Designing a minibinder against an Mrr domain protein from Domibacillus

A surface that mixes greasy side chains, charges of both signs and exposed backbone poses an awkward chemical problem. A binder must cover the nonpolar parts while finding partners for the polar groups it takes away from water. This was the task at a site on a type IV restriction endonuclease Mrr domain-containing protein from Domibacillus, whose sequence here may represent a single domain.

Target sequence: MPISLDRLKVPDEFVLTQEEVIEAVTDYFIKHGWTVQIEAASGGHDLVADKQEWNAYIKCKGSRGKRQQEGMVYDNTQLRGNTGDQIEKLIRAQGEAENPSLFIMANPGLDRMKWVVSKLETGLDKLDIIRMWIYPDRTIKWDIPAHLLRIARKLGIEKN

Starting binder, 63 residues: MSKEEILEKYIRELRVVVRTYESIVRIKKEDGDSEDGKEIIKFLLKWIIKFIERAKELAEELQ

The predicted pose of the binder on its target:
């Protein structure tokens, strides 16, 4: 159930739609030498990026729905559901991938989103799931499982 | 899944195994002594094992 920003205990710092997150992610990966394909959600992947023999599977969510009235955002239940959907689809991609691959969940870098994801941090690290945080100015912040840092950087991820 | 479909998938999996092996060889040549190269090779070894196991399962279905 969407909620008005005025009814949050602490208003979200900003609002991004899924489409805005997808656009920022696409621009980032193209800038860093990847070829990006945008897939319909029905296939279980929002973006698949290719670089040489490597793949990146990226599942993107926003903080509000595209059709929601301005000033409305996802409530905490919807954010948790969206996070669960991202993780399920990334785990499916891990079983289907036909190249050595990275698996990325991309979300707006809001405190509410970070709080939801922080409860899963240890599990996400064990599942080899990278967290990509998107800001309105196209700033990108990363939380990368330690054992994936070197390969990610070599492939242009976390590169300045 | 038909035997023809299983065979096609098996052949694809073998190509993936070969491609991953070629990546390991290339990185070992270019960067094999560095900590970065060692970690990348470790990552690729995990993936090639996974691809080999998928291929083995498909081969068993063909018998």
């Amino acid at each position: 159930m969407p909620i008005s920003l005025d009814r949050l205990k602490v208003p979200d710092e900003f609002v991004l739609t899924q489409e805005e997150v997808i656009e920022a992610v696409t621009d980032y990966f193209i800038k860093h030498g990847w070829t990006v394909q945008i897939e319909a959600a029905s296939g279980g992947h929002d973006l698949v990026a290719d670089k040489q023999e490597w793949n990146a599977y990226i599942k993107c969510k926003g903080s509000r729905g595209k059709r929601q009235q301005e000033g409305m955002v996802y409530d905490n239940t919807q954010l948790r559901g969206n996070t669960g959907d991202q993780i399920e689809k990334l785990i499916r991609a891990q079983g289907e991938a036909e190249n050595p691959s990275l698996f990325i969940m991309a979300n707006p870098g809001l405190d509410r989103m970070k709080w939801v994801v922080s409860k899963l941090e240890t599990g996400l690290d064990k599942l080899d799931i990278i967290r990509m945080w998107i800001y309105p100015d196209r700033t990108i912040k990363w939380d990368i499982p330690a054992h994936l840092l070197r390969i990610a950087r070599k492939l242009g991820i976390e590169k300045n | 899944m038909s035997k023809e479909e299983i065979l096609e998938k098996y052949i694809r999996e073998l190509r993936v195994v070969v491609r991953t092996y070629e990546s390991i060889v290339r990185i070992k040549k270019e960067d094999g002594d560095s900590e970065d190269g060692k970690e990348i090779i470790k990552f690729l070894l995990k993936w090639i094992i996974k691809f080999i196991e998928r291929a083995k399962e498909l081969a068993e279905e063909l018998q």

All structures were computer models, and every binding outcome was predicted from them rather than measured.

At the start, the binder's first helix faced the target's Glu53, Glu98 and Asn99, largely with arginines. Its second helix lay across the target's Trp54, Pro100, Phe103, Leu148 and Ile151, reaching Arg150 at one end and the backbone around Gly95 at the other. A script chose the swaps, and each round was built on and compared with the current lead, the best design up to that point.

Round 1. With R26E/E39K, the modelled interface deteriorated sharply. The binder's Arg26 had formed a salt bridge with target Glu53, and its Glu39 had rested against target Arg150. The variant had no reliable pose, so its contacts could not be read. Both reversals would bring like charges together, a plausible cause, but the blame could not be divided between them. The starting design remained the current lead.

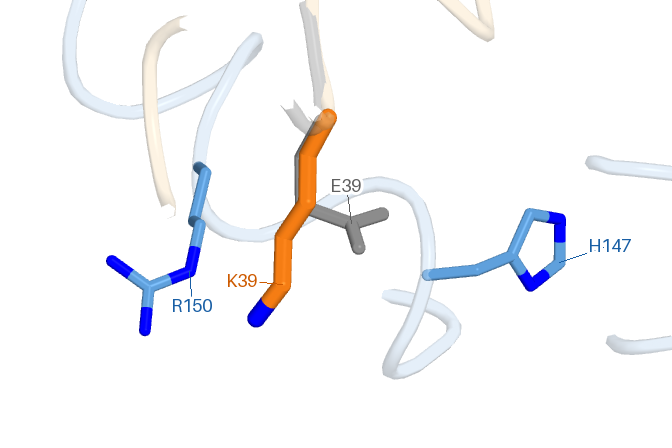
E39K near target His147 and Arg150, with the variant overlaid on the earlier pose; in the close-ups, old side chains are gray, new ones orange and target residues blue. These views use one predicted model apiece and draw its polar contacts as dashes; some don't hold up in repeat predictions, and the text doesn't count them.

Round 2. D36W was predicted to be harmful and was dropped. Asp36, on the binder's second helix, had made a salt bridge with target Arg150, and with tryptophan the binder could not be placed confidently. A bulky, neutral ring was probably a poor substitute for a small carboxylate beside that positive charge.

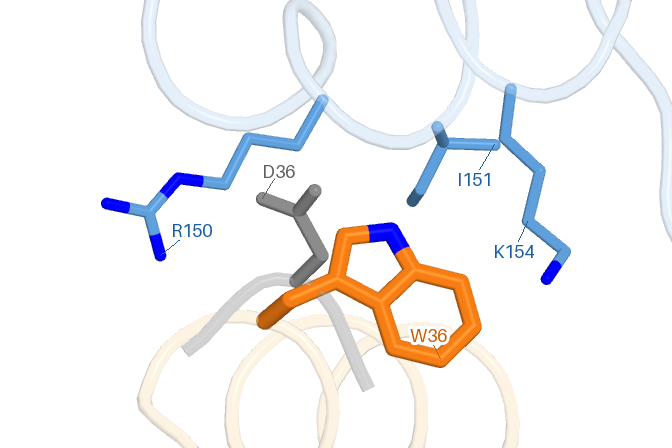
D36W with target Arg150, Ile151 and Lys154.

Round 3. F43Y improved the modelled interface and entered the current lead. Like the phenylalanine before it, Tyr43 on the second helix packed against target Trp54, Leu148 and Ile151, but it also hydrogen-bonded to the backbone of Ser101. The added hydroxyl seemed to satisfy a polar group without sacrificing the ring's hydrophobic fit. That apparently outweighed contacts lost elsewhere, between binder Val16 and Arg19 and target Glu98, and between binder Ile40 and target Trp54.

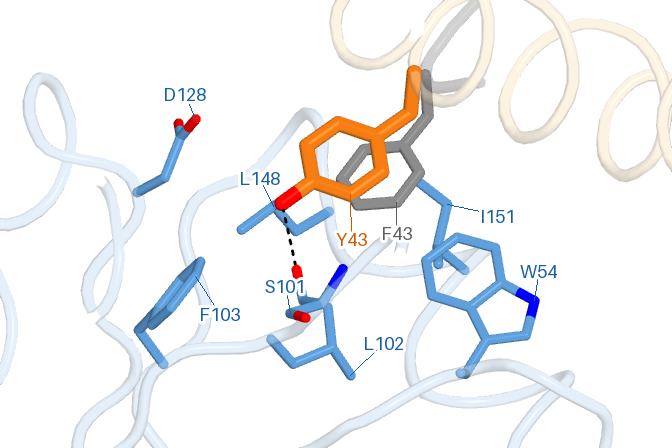
F43Y among target residues including Trp54, Ser101, Leu148 and Ile151.

Round 4. R54Q was predicted to be very harmful, and the arginine stayed. From the far end of the second helix, binder Arg54 had hydrogen-bonded to the backbone of target Gln94, Gly95 and Ala97 and packed against Glu96. Glutamine only grazed Gly95, although binder Trp47 gained a contact with target Asn99. The end of a helix often exposes carbonyl oxygens, and arginine's reach and fan of hydrogen-bond donors likely served them better than a shorter, neutral amide could.

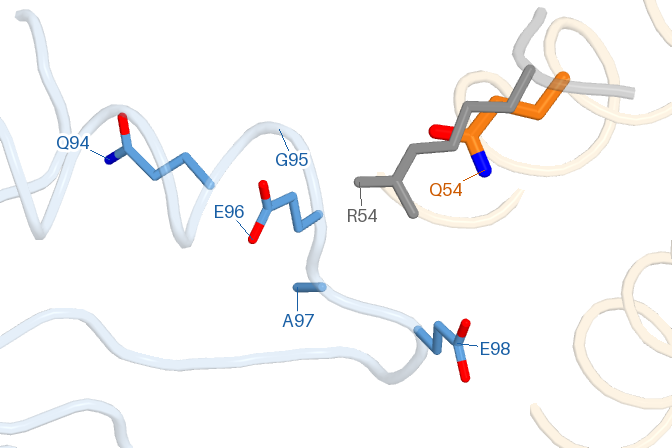
R54Q beside the target stretch from Gln94 to Glu98.

Round 5. The modelled interface deteriorated badly with E35L, which was discarded. Glu35, near the start of the binder's second helix, had leaned on target Arg150, whereas the leucine variant yielded no dependable pose. A branched hydrocarbon may have been ill suited to this charged edge, though that one contact did little to explain so large a loss.

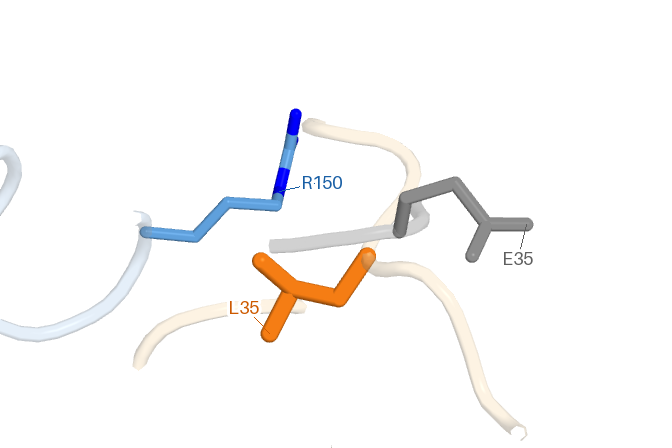
E35L next to target Arg150.

Round 6. Together, S23R/E35P were predicted to be helpful, and both joined the current lead. Ser23 on the binder's first helix had hydrogen-bonded to target Glu53. Arg23 packed against that residue, formed a salt bridge with it and hydrogen-bonded to its backbone. Pro35 kept the contact with target Arg150, in a part of a helix where proline is often comfortable. Elsewhere, binder Glu39 gained packing against target Leu148 and a hydrogen bond to the Leu149 backbone, and binder Val16 returned to target Glu98, while binder Arg19 lost touch with Glu53. Either swap, or both, could have produced the gain.

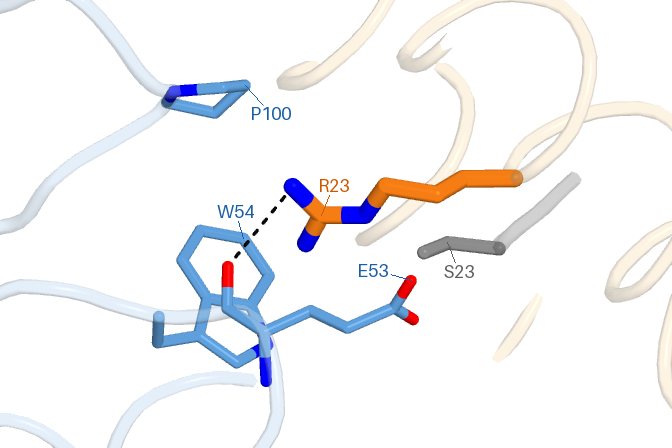
S23R with target Glu53, Trp54 and Pro100.

Round 7. E39D was predicted to be harmless but offered no advantage, so glutamate was retained. Binder Glu39 had nestled against target His147, Leu148, Arg150 and Ile151, hydrogen-bonding to the backbone of Leu149, Arg150 and Ile151. The shorter aspartate traded all this for a salt bridge with Arg150, and binder Val16 slipped off target Glu98. An acid here could apparently use either the backbone NH groups or the arginine side chain to similar effect.

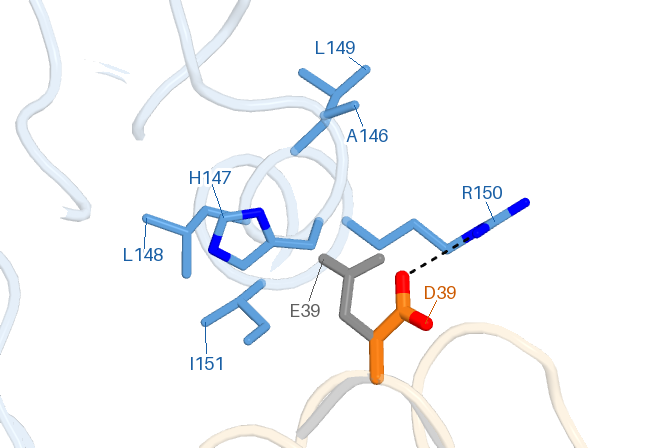
E39D against the target segment from Ala146 to Ile151.

Round 8. The modelled interface improved with V16Y, which was carried forward. Both valine and tyrosine, on the binder's first helix, packed against target Glu98. Binder Trp47 picked up a contact with target Asn99, while binder Arg12 lost its salt bridge to Glu98. The broad ring may have covered the glutamate's nonpolar stem more fully, but the contacts alone did not clearly account for the improvement.

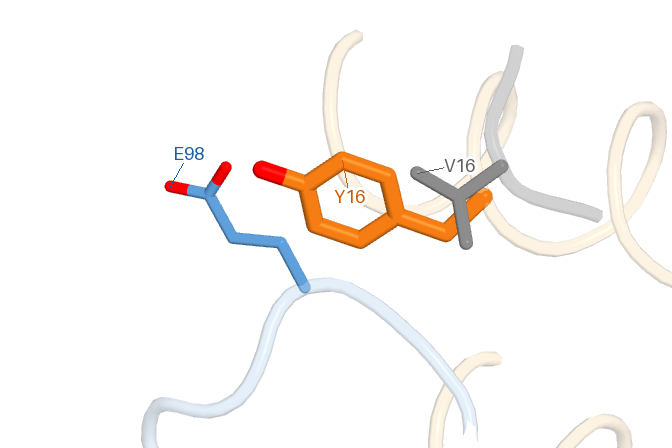
V16Y beside target Glu98.

Round 9. P35Y/E39Y was predicted to be severely harmful, leaving the current lead in place. Binder Pro35 had touched target Arg150, and binder Glu39 had bonded to the backbone from Leu149 to Ile151. No trustworthy pose emerged with the tyrosines. Crowding and loss of the carboxylate were both reasonable suspects, and the paired swap could not separate them.

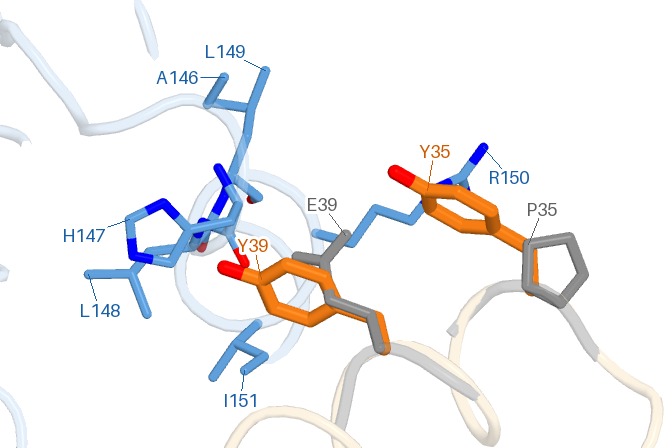
P35Y/E39Y by target Ala146 through Ile151, with the variant overlaid on the earlier pose.

Round 10. Under D31K the modelled interface deteriorated, and the swap was set aside. Asp31, in the binder's loop, had only brushed target Lys154. Lysine put a positive charge close to that positive side chain, and the hydrogen bond from binder Glu39 to the target's Leu149 backbone disappeared. Repulsion was the likely cost, suggesting that even a marginal contact can be sensitive to charge.

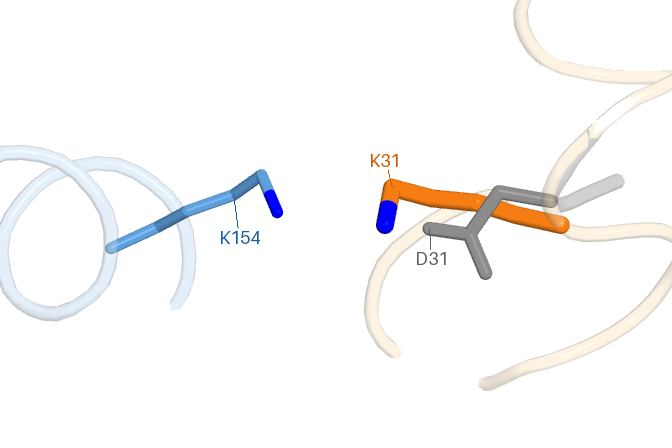
D31K near target Lys154.

Round 11. F51Y was predicted to be harmful and was not kept. Phe51 on the binder's second helix had packed across target Glu98, Asn99 and Pro100. Tyrosine hydrogen-bonded to the Glu98 backbone but packed only against that residue, and binder Glu39 again lost its bond to target Leu149. Whereas the hydroxyl in round 3 had added to existing packing, this one seemed to be accommodated at the expense of packing.

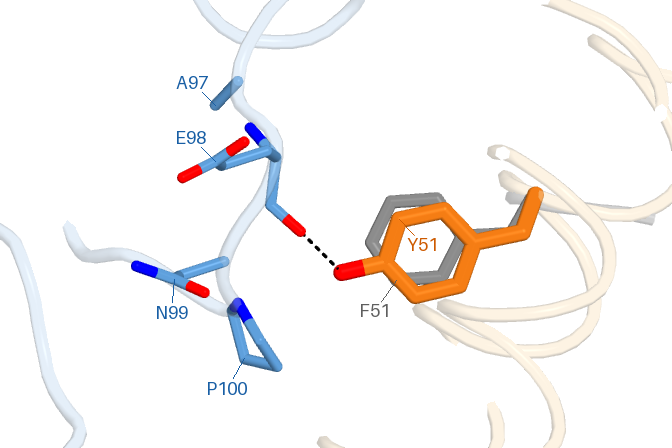
F51Y along the target loop from Ala97 to Pro100.

Round 12. D31K/I40E left the modelled interface about as good as before, and neither swap was adopted. Binder Lys31 again sat close to target Lys154. On the second helix, Ile40 had packed against target Ile151 and Lys154, while Glu40 packed against Trp54 and Ile151 and formed a salt bridge with Lys154. Since D31K alone had been harmful, the new acid appeared to offset its penalty. Whether I40E would help by itself went untested.

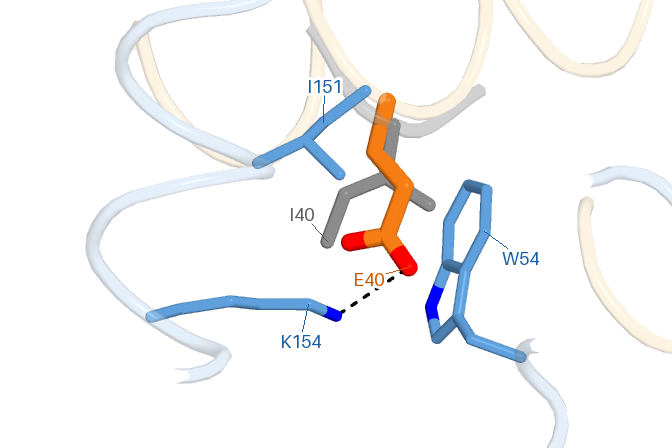
I40E with target Trp54, Ile151 and Lys154.

Round 13. E53D was predicted to be harmless, with no gain to justify keeping it. This was the binder's own Glu53, on its second helix, and neither it nor the aspartate made a lasting contact with the target. Shortening an acid that faced away from the interface presumably mattered little.

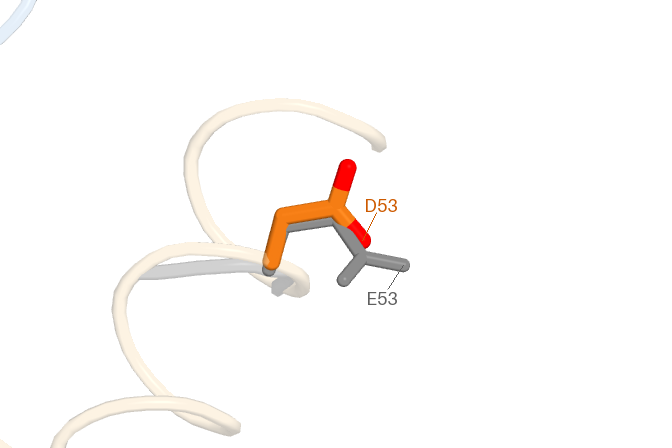
E53D on the binder, with no target residue close enough to draw.

Round 14. P35I caused the modelled interface to deteriorate steeply, so proline stayed. Binder Pro35 had packed against target Arg150, but isoleucine found no stable partner. Binder Glu39 also lost its packing against Arg150 and its hydrogen bonds to the target backbone at Leu149 and Arg150. Taken with the leucine of round 5, this suggested that a large hydrophobic side chain here upset the seating of the start of the second helix.

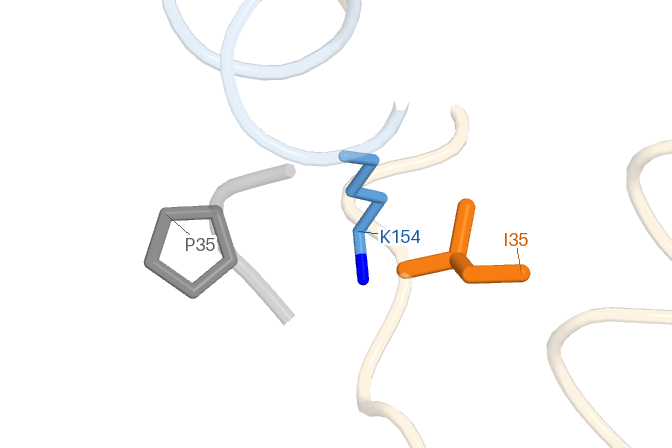
P35I with target Lys154, the old binder overlaid on the new pose.

Round 15. A large loss was predicted for R26K/P35Y, and the current lead stood. The binder's Arg26 had paired with target Glu53 and its Pro35 had contacted Arg150, but the variant's placement was too uncertain to interpret. Lysine preserved the charge, and other bulky replacements at position 35 had fared poorly, so suspicion leaned toward the tyrosine. Neither swap was tested alone, however.

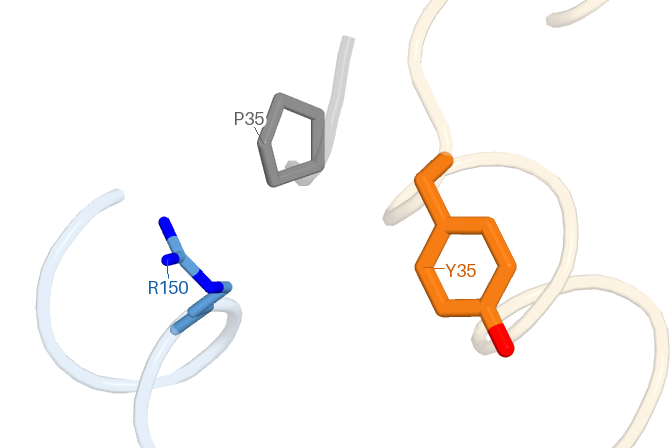
P35Y near target Arg150, with the variant overlaid on the earlier pose.

Round 16. Y21V made no appreciable difference to the modelled interface and was not taken up. Neither tyrosine nor valine at this position on the binder's first helix held a contact with the target, which probably explained why such a change in size was tolerated.

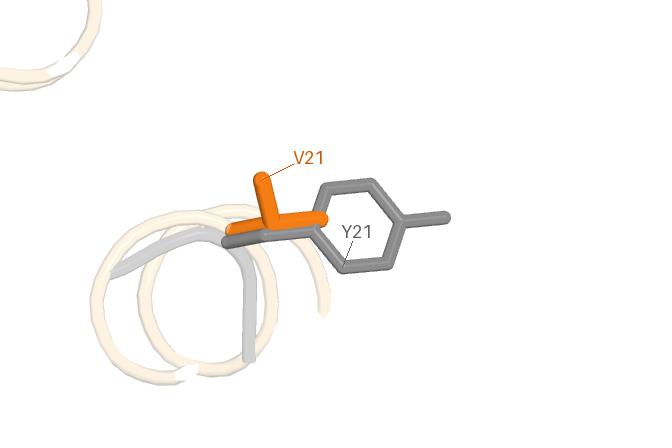
Y21V on the binder, with no target residue within drawing range.

The best design overall was the one from round 8, carrying V16Y/S23R/E35P/F43Y. Its modelled interface was confidently placed and greatly improved over the start.

Final binder: MSKEEILEKYIRELRYVVRTYERIVRIKKEDGDSPDGKEIIKYLLKWIIKFIERAKELAEELQ

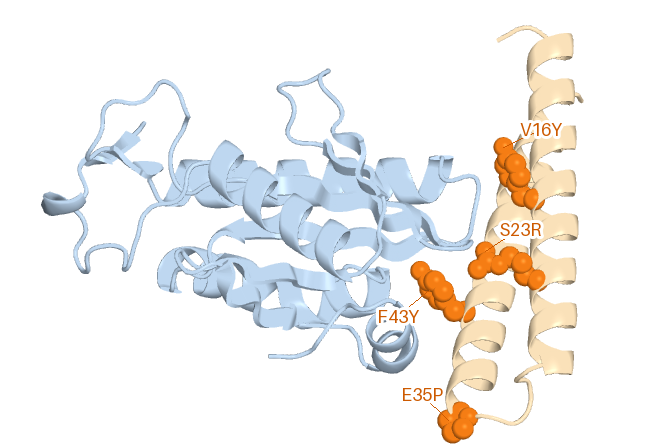
The whole final complex, with the target pale blue, the binder pale orange and side chains that differ from the start shown as orange spheres.

In the binder's second helix, the predictions favored an aromatic centre. Tyr43 covered the target's Trp54, Leu148 and Ile151 while bonding to the Ser101 backbone, and Phe51 did better than tyrosine against the Glu98 to Pro100 loop. Binder Leu44 and Trp47 also packed on target Pro100, and binder Lys46 paired with target Asp128, though these three were never varied.

Around that centre, the predictions favored matching the target's polar groups: arginine at binder position 54 for the backbone around Gly95, and acids at 36 and 39 for Arg150 and its neighbouring backbone. On the first helix, tyrosine was preferred to valine at 16, against target Glu98. Arginines at 23 and 26 met target Glu53, and proline sat well at 35, although the gain from Arg23 and Pro35 was shared and Arg26 was only changed in pairs. The models argued against large hydrophobic residues at 35, tryptophan at 36, an uncompensated positive charge near target Lys154, and new hydrogen bonds bought by giving up good packing.